Student: The target is Exosporium protein C, from Bacillaceae.

Target sequence: MSLLNEFNSASPVSNTSGTVSIPLFVTRRVISSLNGPRTMTLDSTSNKVHLEVVVGWVATSGTPIVEFSILRDDPNTGTVIFTTQDRGEAGFDNFKTTSFEHVDLPHATGDVLYYMEARVAGGTATVIGPVTFSGTEILPNP

Starting binder: SSERERRIRMILQGRLNYLRENPIEHPEDREQARQFLQAMKKQEPGFTEELKKLLKEAMKKFEKQ

A model of the two together, with the target as the first chain:
């Protein structure tokens, strides 16, 4: 029996830019997760999870391209279920907000873990907030 | 503006602190960090004493990895 939760979220305490500082690197790093007390629990293999992300970040040199990925189950070996990219330019278009959503169908019961990860190429960037990562369990149509 | 410049300085200080506290071992990440530290070193004359100290500590930690 899974605990049905209308909303799980991992967010900074403050929505003020500059209260989060997660420097990005060429290799992918976790910036937020739905695990521990925020773990989604599914009671049917037909249940889906609607995932929503908002990430504030800043380009600090060059023209960085930041790749955001959602992984299921493990931060290193988990399935990459969604990836997207956004670009900034230091000195001009350097304060960015990237938002996206995805619906996952794990085909599983029990606990499902999600990891929001990011990496950068072509420059440097730092996640400065907000960082919102939420999941909503979607029951199948009758 | 001076507020925009202050925010950028704080973000750069955050990256220096991260490098002081965390080993960087993957070759591509090490090259990125090396380039960042070199750029910060060129700007050092304009830093506060606190930021100069942080830069020194971050560079020392980086070189020992």
């Amino acid at each position: 029996m899974s605990l049905l939760n209308e909303f799980n979220s991992a967010s900074p305490v403050s929505n003020t830019s500059g209260t989060v500082s997660i420097p990005l690197f060429v290799t992918r790093r976790v910036i937020s997760s739905l695990n521990g007390p925020r773990t989604m629990t599914l009671d049917s293999t037909s249940n889906k999870v609607h995932l929503e992300v908002v990430v504030g970040w800043v380009a600090t040199s060059g023209t960085p391209i930041v790749e955001f990925s959602i992984l299921r189950d493990d931060p290193n070996t988990g399935t990459v279920i969604f990836t997207t990219q956004d670009r900034g330019e230091a000195g001009f278009d350097n304060f960015k907000t990237t938002s996206f959503e995805h619906v996952d169908l794990p085909h599983a019961t029990g606990d499902v873990l999600y990891y929001m990860e990011a990496r950068v190429a072509g420059g440097t960037a730092t996640v400065i907030g907000p960082v919102t990562f939420s999941g909503t369990e979607i029951l199948p149509n009758p | 503006s001076s507020e925009r410049e202050r925010r950028i300085r704080m973000i750069l200080q955050g990256r220096l602190n991260y490098l002081r506290e965390n080993p960087i071992e993957h070759p591509e990440d090490r090259e990125q960090a090396r380039q960042f530290l070199q750029a910060m070193k060129k700007q050092e004359p304009g830093f506060t004493e606190e930021l100069k100290k942080l830069l020194k500590e971050a560079m020392k930690k980086f070189e020992k990895q």

Tutor: All structures and binding changes here are computed predictions, not observations.

Student: What happens in round one, with the binder replacements Y18->E and I24->V?

Tutor: Y18 rests on target P23 and F25 and hydrogen-bonds to target R29, while I24 also touches F25. The result is a large predicted loss, with no reliable pose. Smaller side chains, one of them charged, probably cover this nonpolar patch poorly.

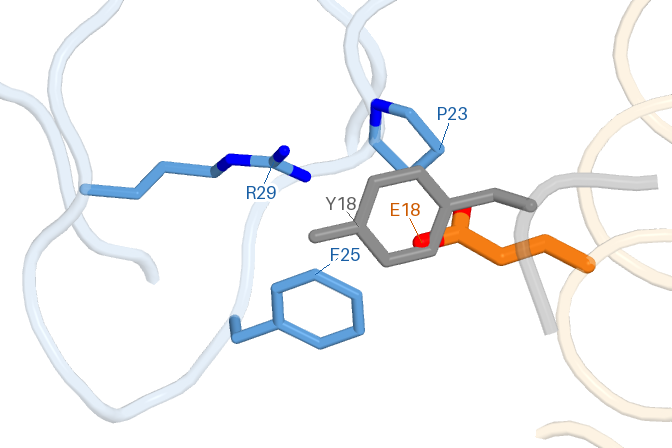
Y18->E beside target P23, F25 and R29, with the old side chain gray, the new orange and target residues blue. Only one of the repeated predictions is pictured each time, with dashes for its possible hydrogen bonds; the text follows the consensus of the predictions, so the two can differ.

Student: Round two returns to the start for E28->M and D29->F. What do those acids touch?

Tutor: E28 touches target V26. D29 lies against target F25, hydrogen-bonds to the V26 and T27 backbone and T27's side chain, and forms a salt bridge with target R29. The variant is a far poorer predicted binder and cannot be placed confidently. Phenylalanine's inability to make those polar bonds is a likely cause.

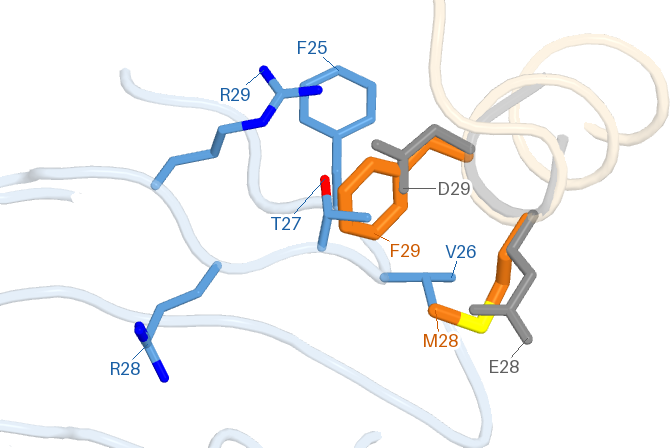
E28->M and D29->F overlaid on the earlier pose, by target F25 through R29.

Student: And L12->K alone?

Tutor: L12 leans on target T60. Lysine is predicted to diminish binding sharply. No dependable pose emerges, perhaps because a charge is costly to bury there.

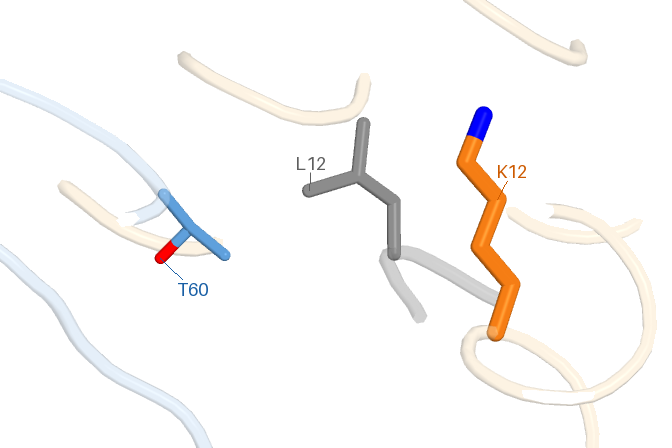
L12->K beside target T60.

Student: What about R15->K, L19->I and D29->E?

Tutor: R15 contacts target P23 and T124 and hydrogen-bonds to the L24 and A125 backbone. L19 grazes target F25, and D29 holds its polar network. The trio comes out far behind in the prediction, without a trustworthy pose to show which replacement matters.

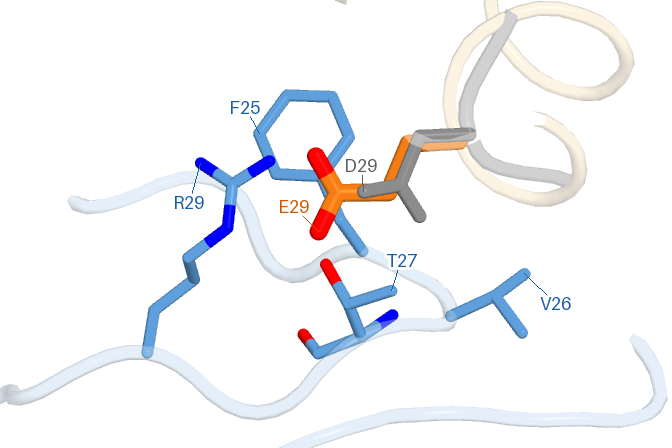
D29->E overlaid on the earlier pose, by target F25, V26, T27 and R29.

Student: How does A33->I fare in round five?

Tutor: A33, in the binder's second helix, has no steady target contact. The replacement brings a large predicted gain and becomes the current lead. Isoleucine reaches target F25, plausibly burying more of its ring. The pose also shifts: binder R7 and I8 gain contacts with target F92, while binder R4 loses its bond to target N94.

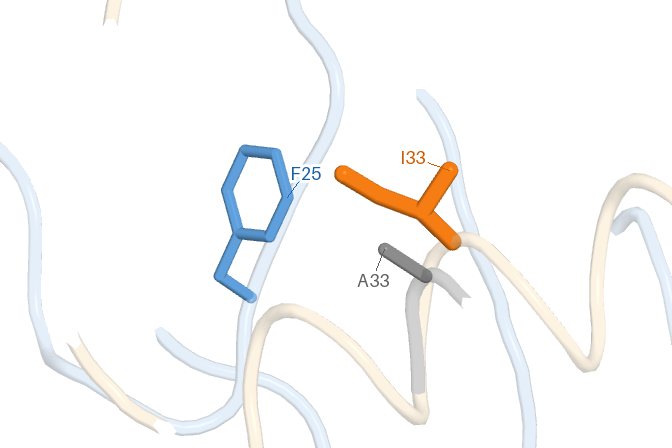
A33->I beside target F25.

Student: With I33 kept, what do Y18->F and D29->E do?

Tutor: Both old residues touch target F25 and bond to target R29. The pair is predicted to be very damaging, leaving no convincing pose. Disturbing two partners of R29 at once may be responsible.

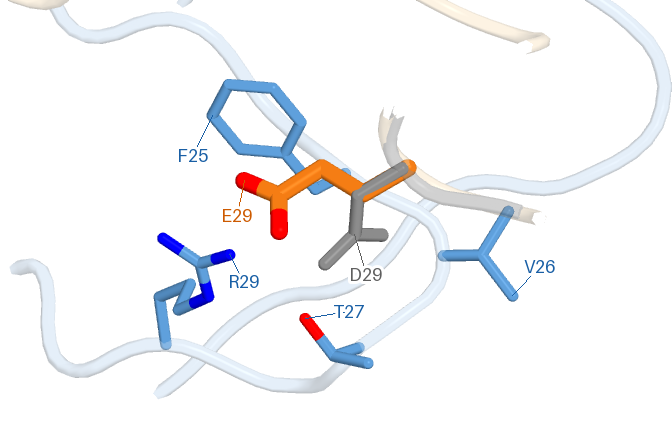
D29->E superimposed on the earlier pose, near target F25, V26, T27 and R29.

Student: And Y18->F with Q38->R?

Tutor: Y18 meets target P23, F25 and R29, whereas Q38 has no lasting contact. This is a better predicted binder and the new current lead. F18 touches the same three residues without the hydrogen bond, so the hydroxyl seems dispensable. Binder Q35 gains target G123 and T124, and R38 stays unengaged. Neither replacement can be credited alone.

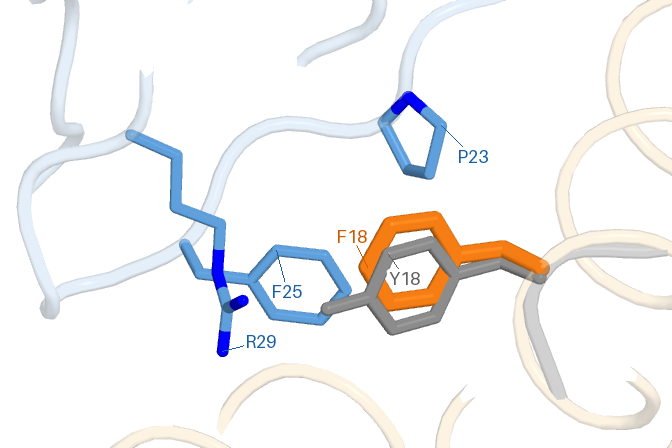
Y18->F among target P23, F25 and R29.

Student: Round eight adds Q35->E and M40->Q. What changes?

Tutor: Q35 sits against target G123 and T124, and M40 against target F92. The variant comes out behind in the prediction. E35 keeps only T124, Q40 merely brushes target T60, and binder I8 and I11 also lose F92. Reduced nonpolar cover for that ring may explain it.

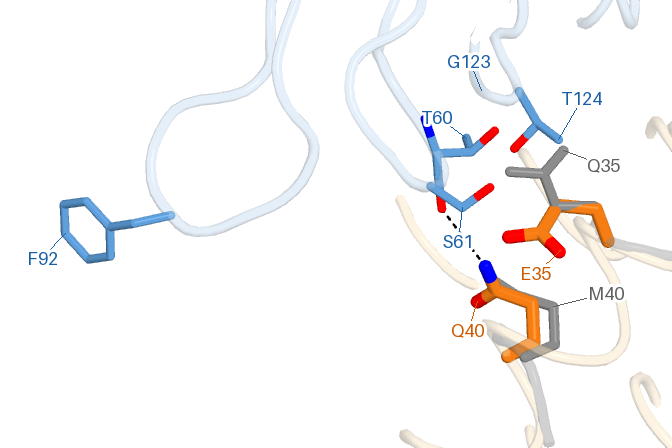
Q35->E and M40->Q near target T60, F92, G123 and T124.

Student: What of E3->R, D29->E and M40->Q?

Tutor: E3 has no stable contact, D29 grips the target loop around T27, and M40 covers target F92. The predicted loss is large, and the pose is uncertain. Two separate contact areas may be suffering together.

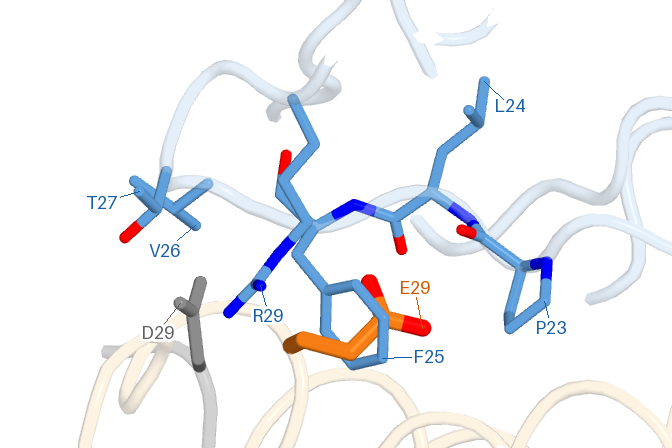
D29->E overlaid on the earlier pose, near target P23 through T27 and R29.

Student: And F18->K, H26->R and E28->D?

Tutor: F18 lies on target P23, F25 and R29, H26 skims target T27, and E28 meets target V26. These are predicted to diminish binding greatly, with no reliable placement. One suspect is lysine, which removes a ring and brings positive charge near target R29.

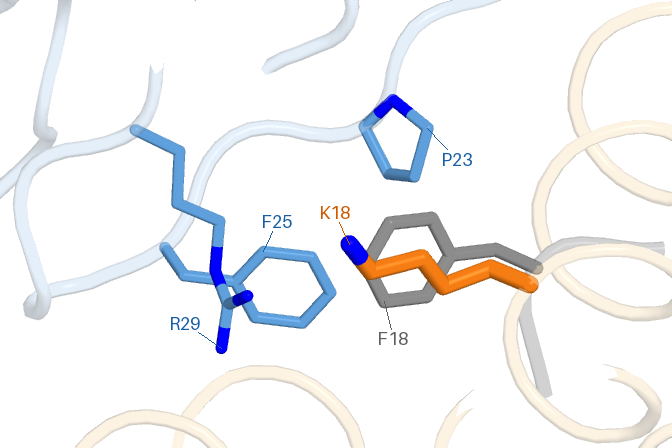
F18->K overlaid on the earlier pose, by target P23, F25 and R29.

Student: How about F18->L, H26->R and A39->M?

Tutor: F18 and H26 have those same contacts, and A39 lightly touches target T60 and S61. This is a much poorer predicted binder, again lacking a credible pose. Ring loss or crowding at position 39 could contribute, as could R26, which both rounds share.

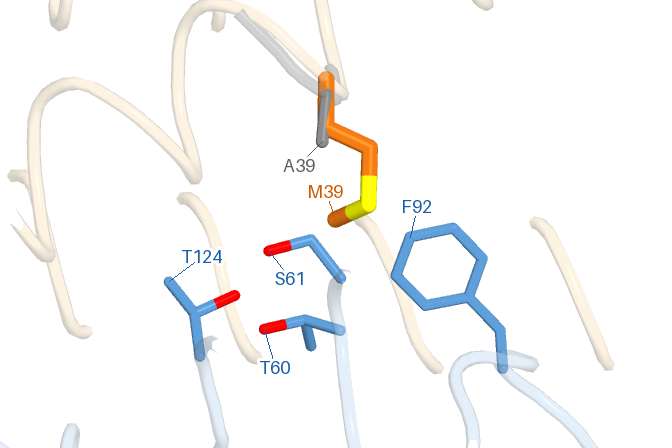
A39->M overlaid on the earlier pose, by target T60, S61, F92 and T124.

Student: Round twelve combines R15->M, D29->E and E63->A. What follows?

Tutor: In the current lead, R15 touches target P23 and hydrogen-bonds to T126. D29 holds its network, and E63 has no steady contact. The combination is predicted to boost binding and becomes the current lead. M15 lies on target P23 and F25. E29 retains the T27 bonds and the salt bridge, while binder Q32 picks up the target's V26 backbone and binder R4 pairs with target D93. Since every earlier variant with E29 loses, glutamate's fit may depend on its neighbors, perhaps M15.

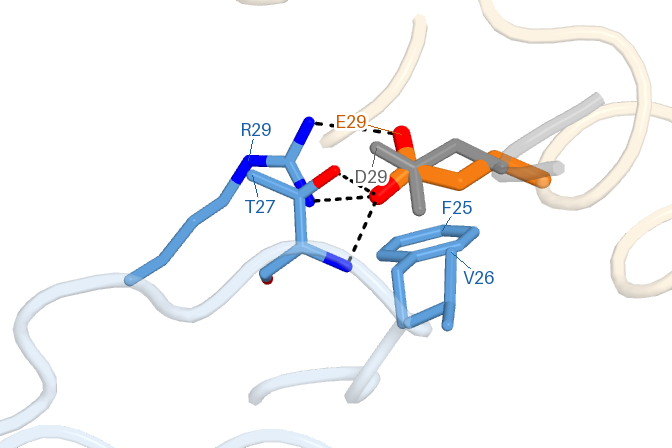
D29->E beside target F25, V26, T27 and R29.

Student: From there, what does F36->Y do?

Tutor: F36 rests on target T60. Tyrosine gives a predicted loss. It keeps T60 and adds target T124, but binder I11 loses target F92. The hydroxyl may unsettle the surrounding fit.

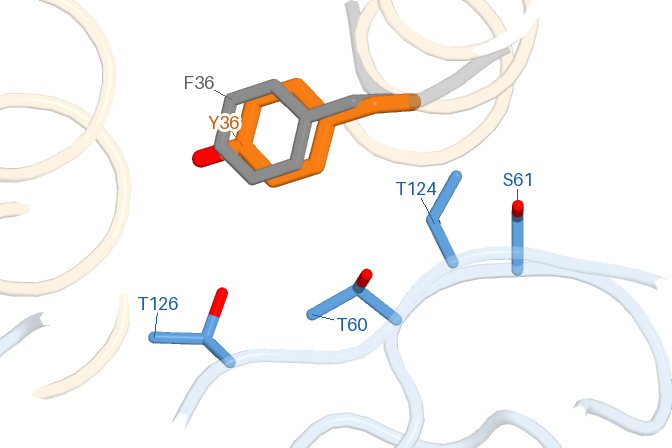
F36->Y near target T60, S61, T124 and T126.

Student: And R7->I, M10->L and E29->T?

Tutor: R7 contacts target F95, M10 meets target G18, V20 and S21, and E29 bonds to target T27 and R29. The variant falls far behind in the prediction, with no settled pose. Threonine cannot form the salt bridge, a plausible cause, though the other replacements may contribute.

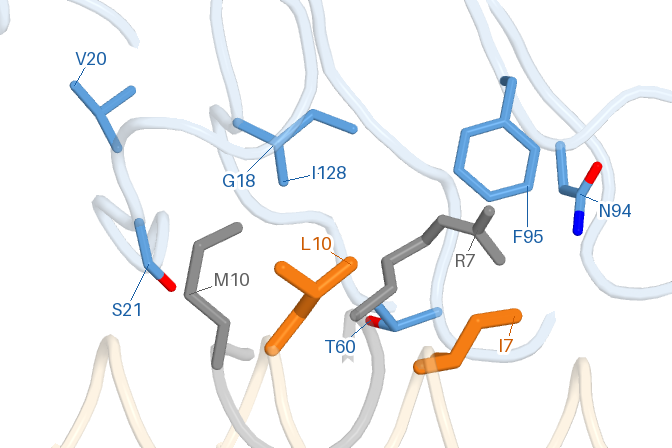
R7->I and M10->L near target G18, V20, S21 and F95.

Student: What about H26->N with Q35->E?

Tutor: Both make only glancing contacts, H26 with target V26 and T27, and Q35 with target S61, G123 and T124. Predicted binding is about unchanged, so the current lead stays. E35 hydrogen-bonds to S61 and touches T124, while binder Q32 loses T124, possibly an even trade. This also casts suspicion on M40->Q in round eight.

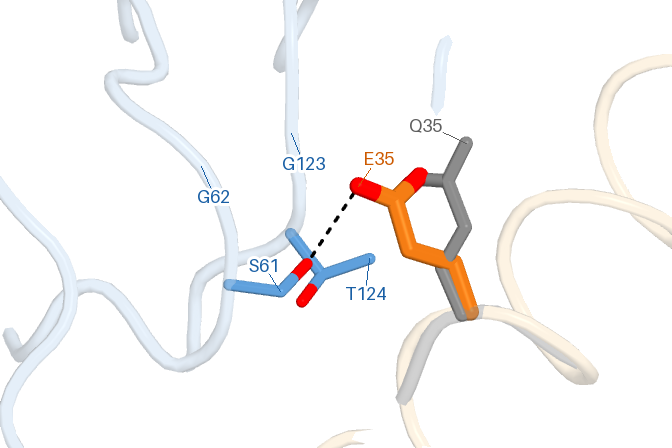
Q35->E near target S61, G123 and T124.

Student: And M10->W, L19->M and H26->N?

Tutor: M10 lies on target G18 and V20, its backbone bonded to S21. L19 and H26 only brush the target's F25 to T27 stretch. The set is predicted to be tolerated without a gain, and is not kept. W10 adds bonds to the target's G18 and V20 backbone, M19 loses contact, and N26 stays marginal. The contacts don't explain why the extra bonds bring no benefit.

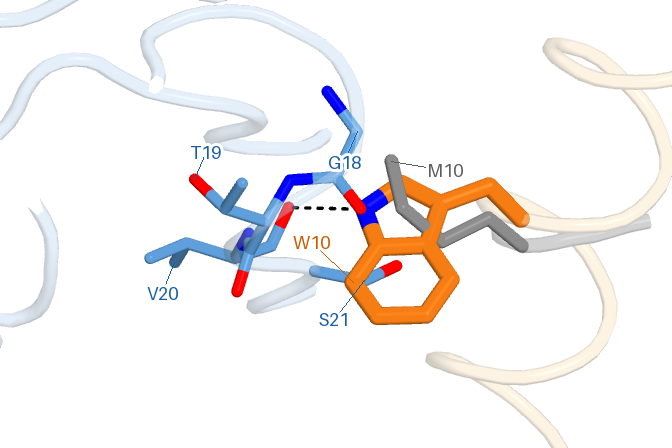
M10->W along target G18, T19, V20 and S21.

Student: How do F18->D and F36->L fare?

Tutor: F18 covers target P23, F25 and R29, and F36 meets target T60. The predicted loss is large. D18 loses F25 and forms a salt bridge with target R29, while binder E29 loses its own. L36 touches target T60, F92 and T124. Aspartate may both uncover F25 and compete for the arginine, although its effect is not isolated.

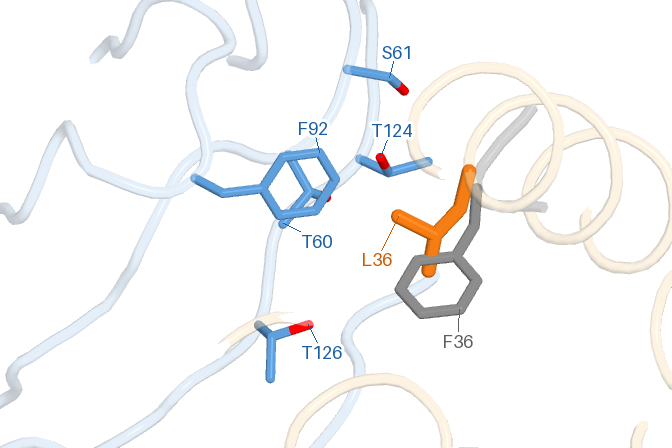
F36->L near target T60, F92 and T124.

Student: And E29->M alone?

Tutor: E29 touches target F25 and V26, hydrogen-bonds to T27 and pairs with target R29. Methionine is predicted to be severely damaging. Only its F25 contact remains, suggesting that nonpolar bulk cannot substitute for the carboxylate's bonds.

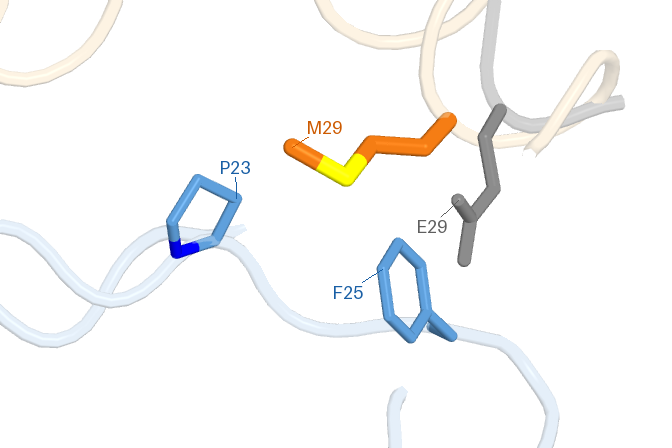
E29->M by target P23 and F25, with the old binder overlaid on the new pose.

Student: Which design is best overall?

Tutor: The one from round twelve, a far better predicted binder than the start. It carries R15->M, Y18->F, D29->E, A33->I, Q38->R and E63->A.

Final binder: SSERERRIRMILQGMLNFLRENPIEHPEEREQIRQFLRAMKKQEPGFTEELKKLLKEAMKKFAKQ

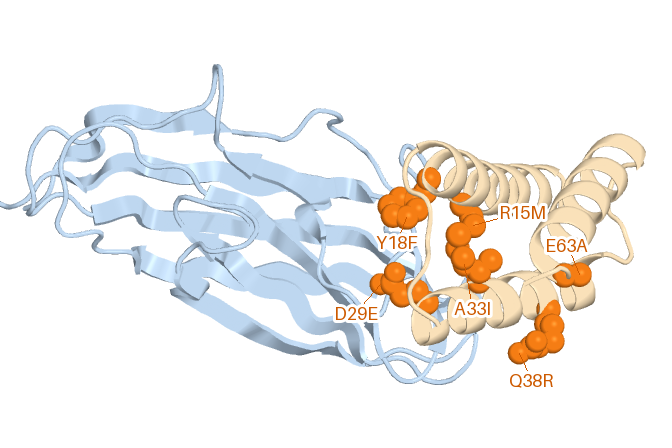
The final complex, with the target pale blue, the binder pale orange and side chains that differ from the start as orange spheres.

Student: So what does this target want from a binder?

Tutor: The predictions favor nonpolar side chains around target P23 and F25. Isoleucine at binder position 33 has the clearest support, joined by an aromatic ring at 18 and methionine at 15. They also favor an acid at binder position 29 to engage target T27 and R29, with binder Q32 bonding to nearby target backbone. Glutamate at 29 comes out ahead only alongside M15 and A63.

Elsewhere, binder I8, I11 and M40 give target F92 nonpolar cover, and binder F36 suits target T60 better than tyrosine does. Binder positions 10, 26 and 35 accept some replacements without a predicted gain.

The predictions argue against removing the acid at 29 or putting lysine at 12. Less directly, since those rounds combine replacements, they also discourage a charge at 18 and glutamine at 40.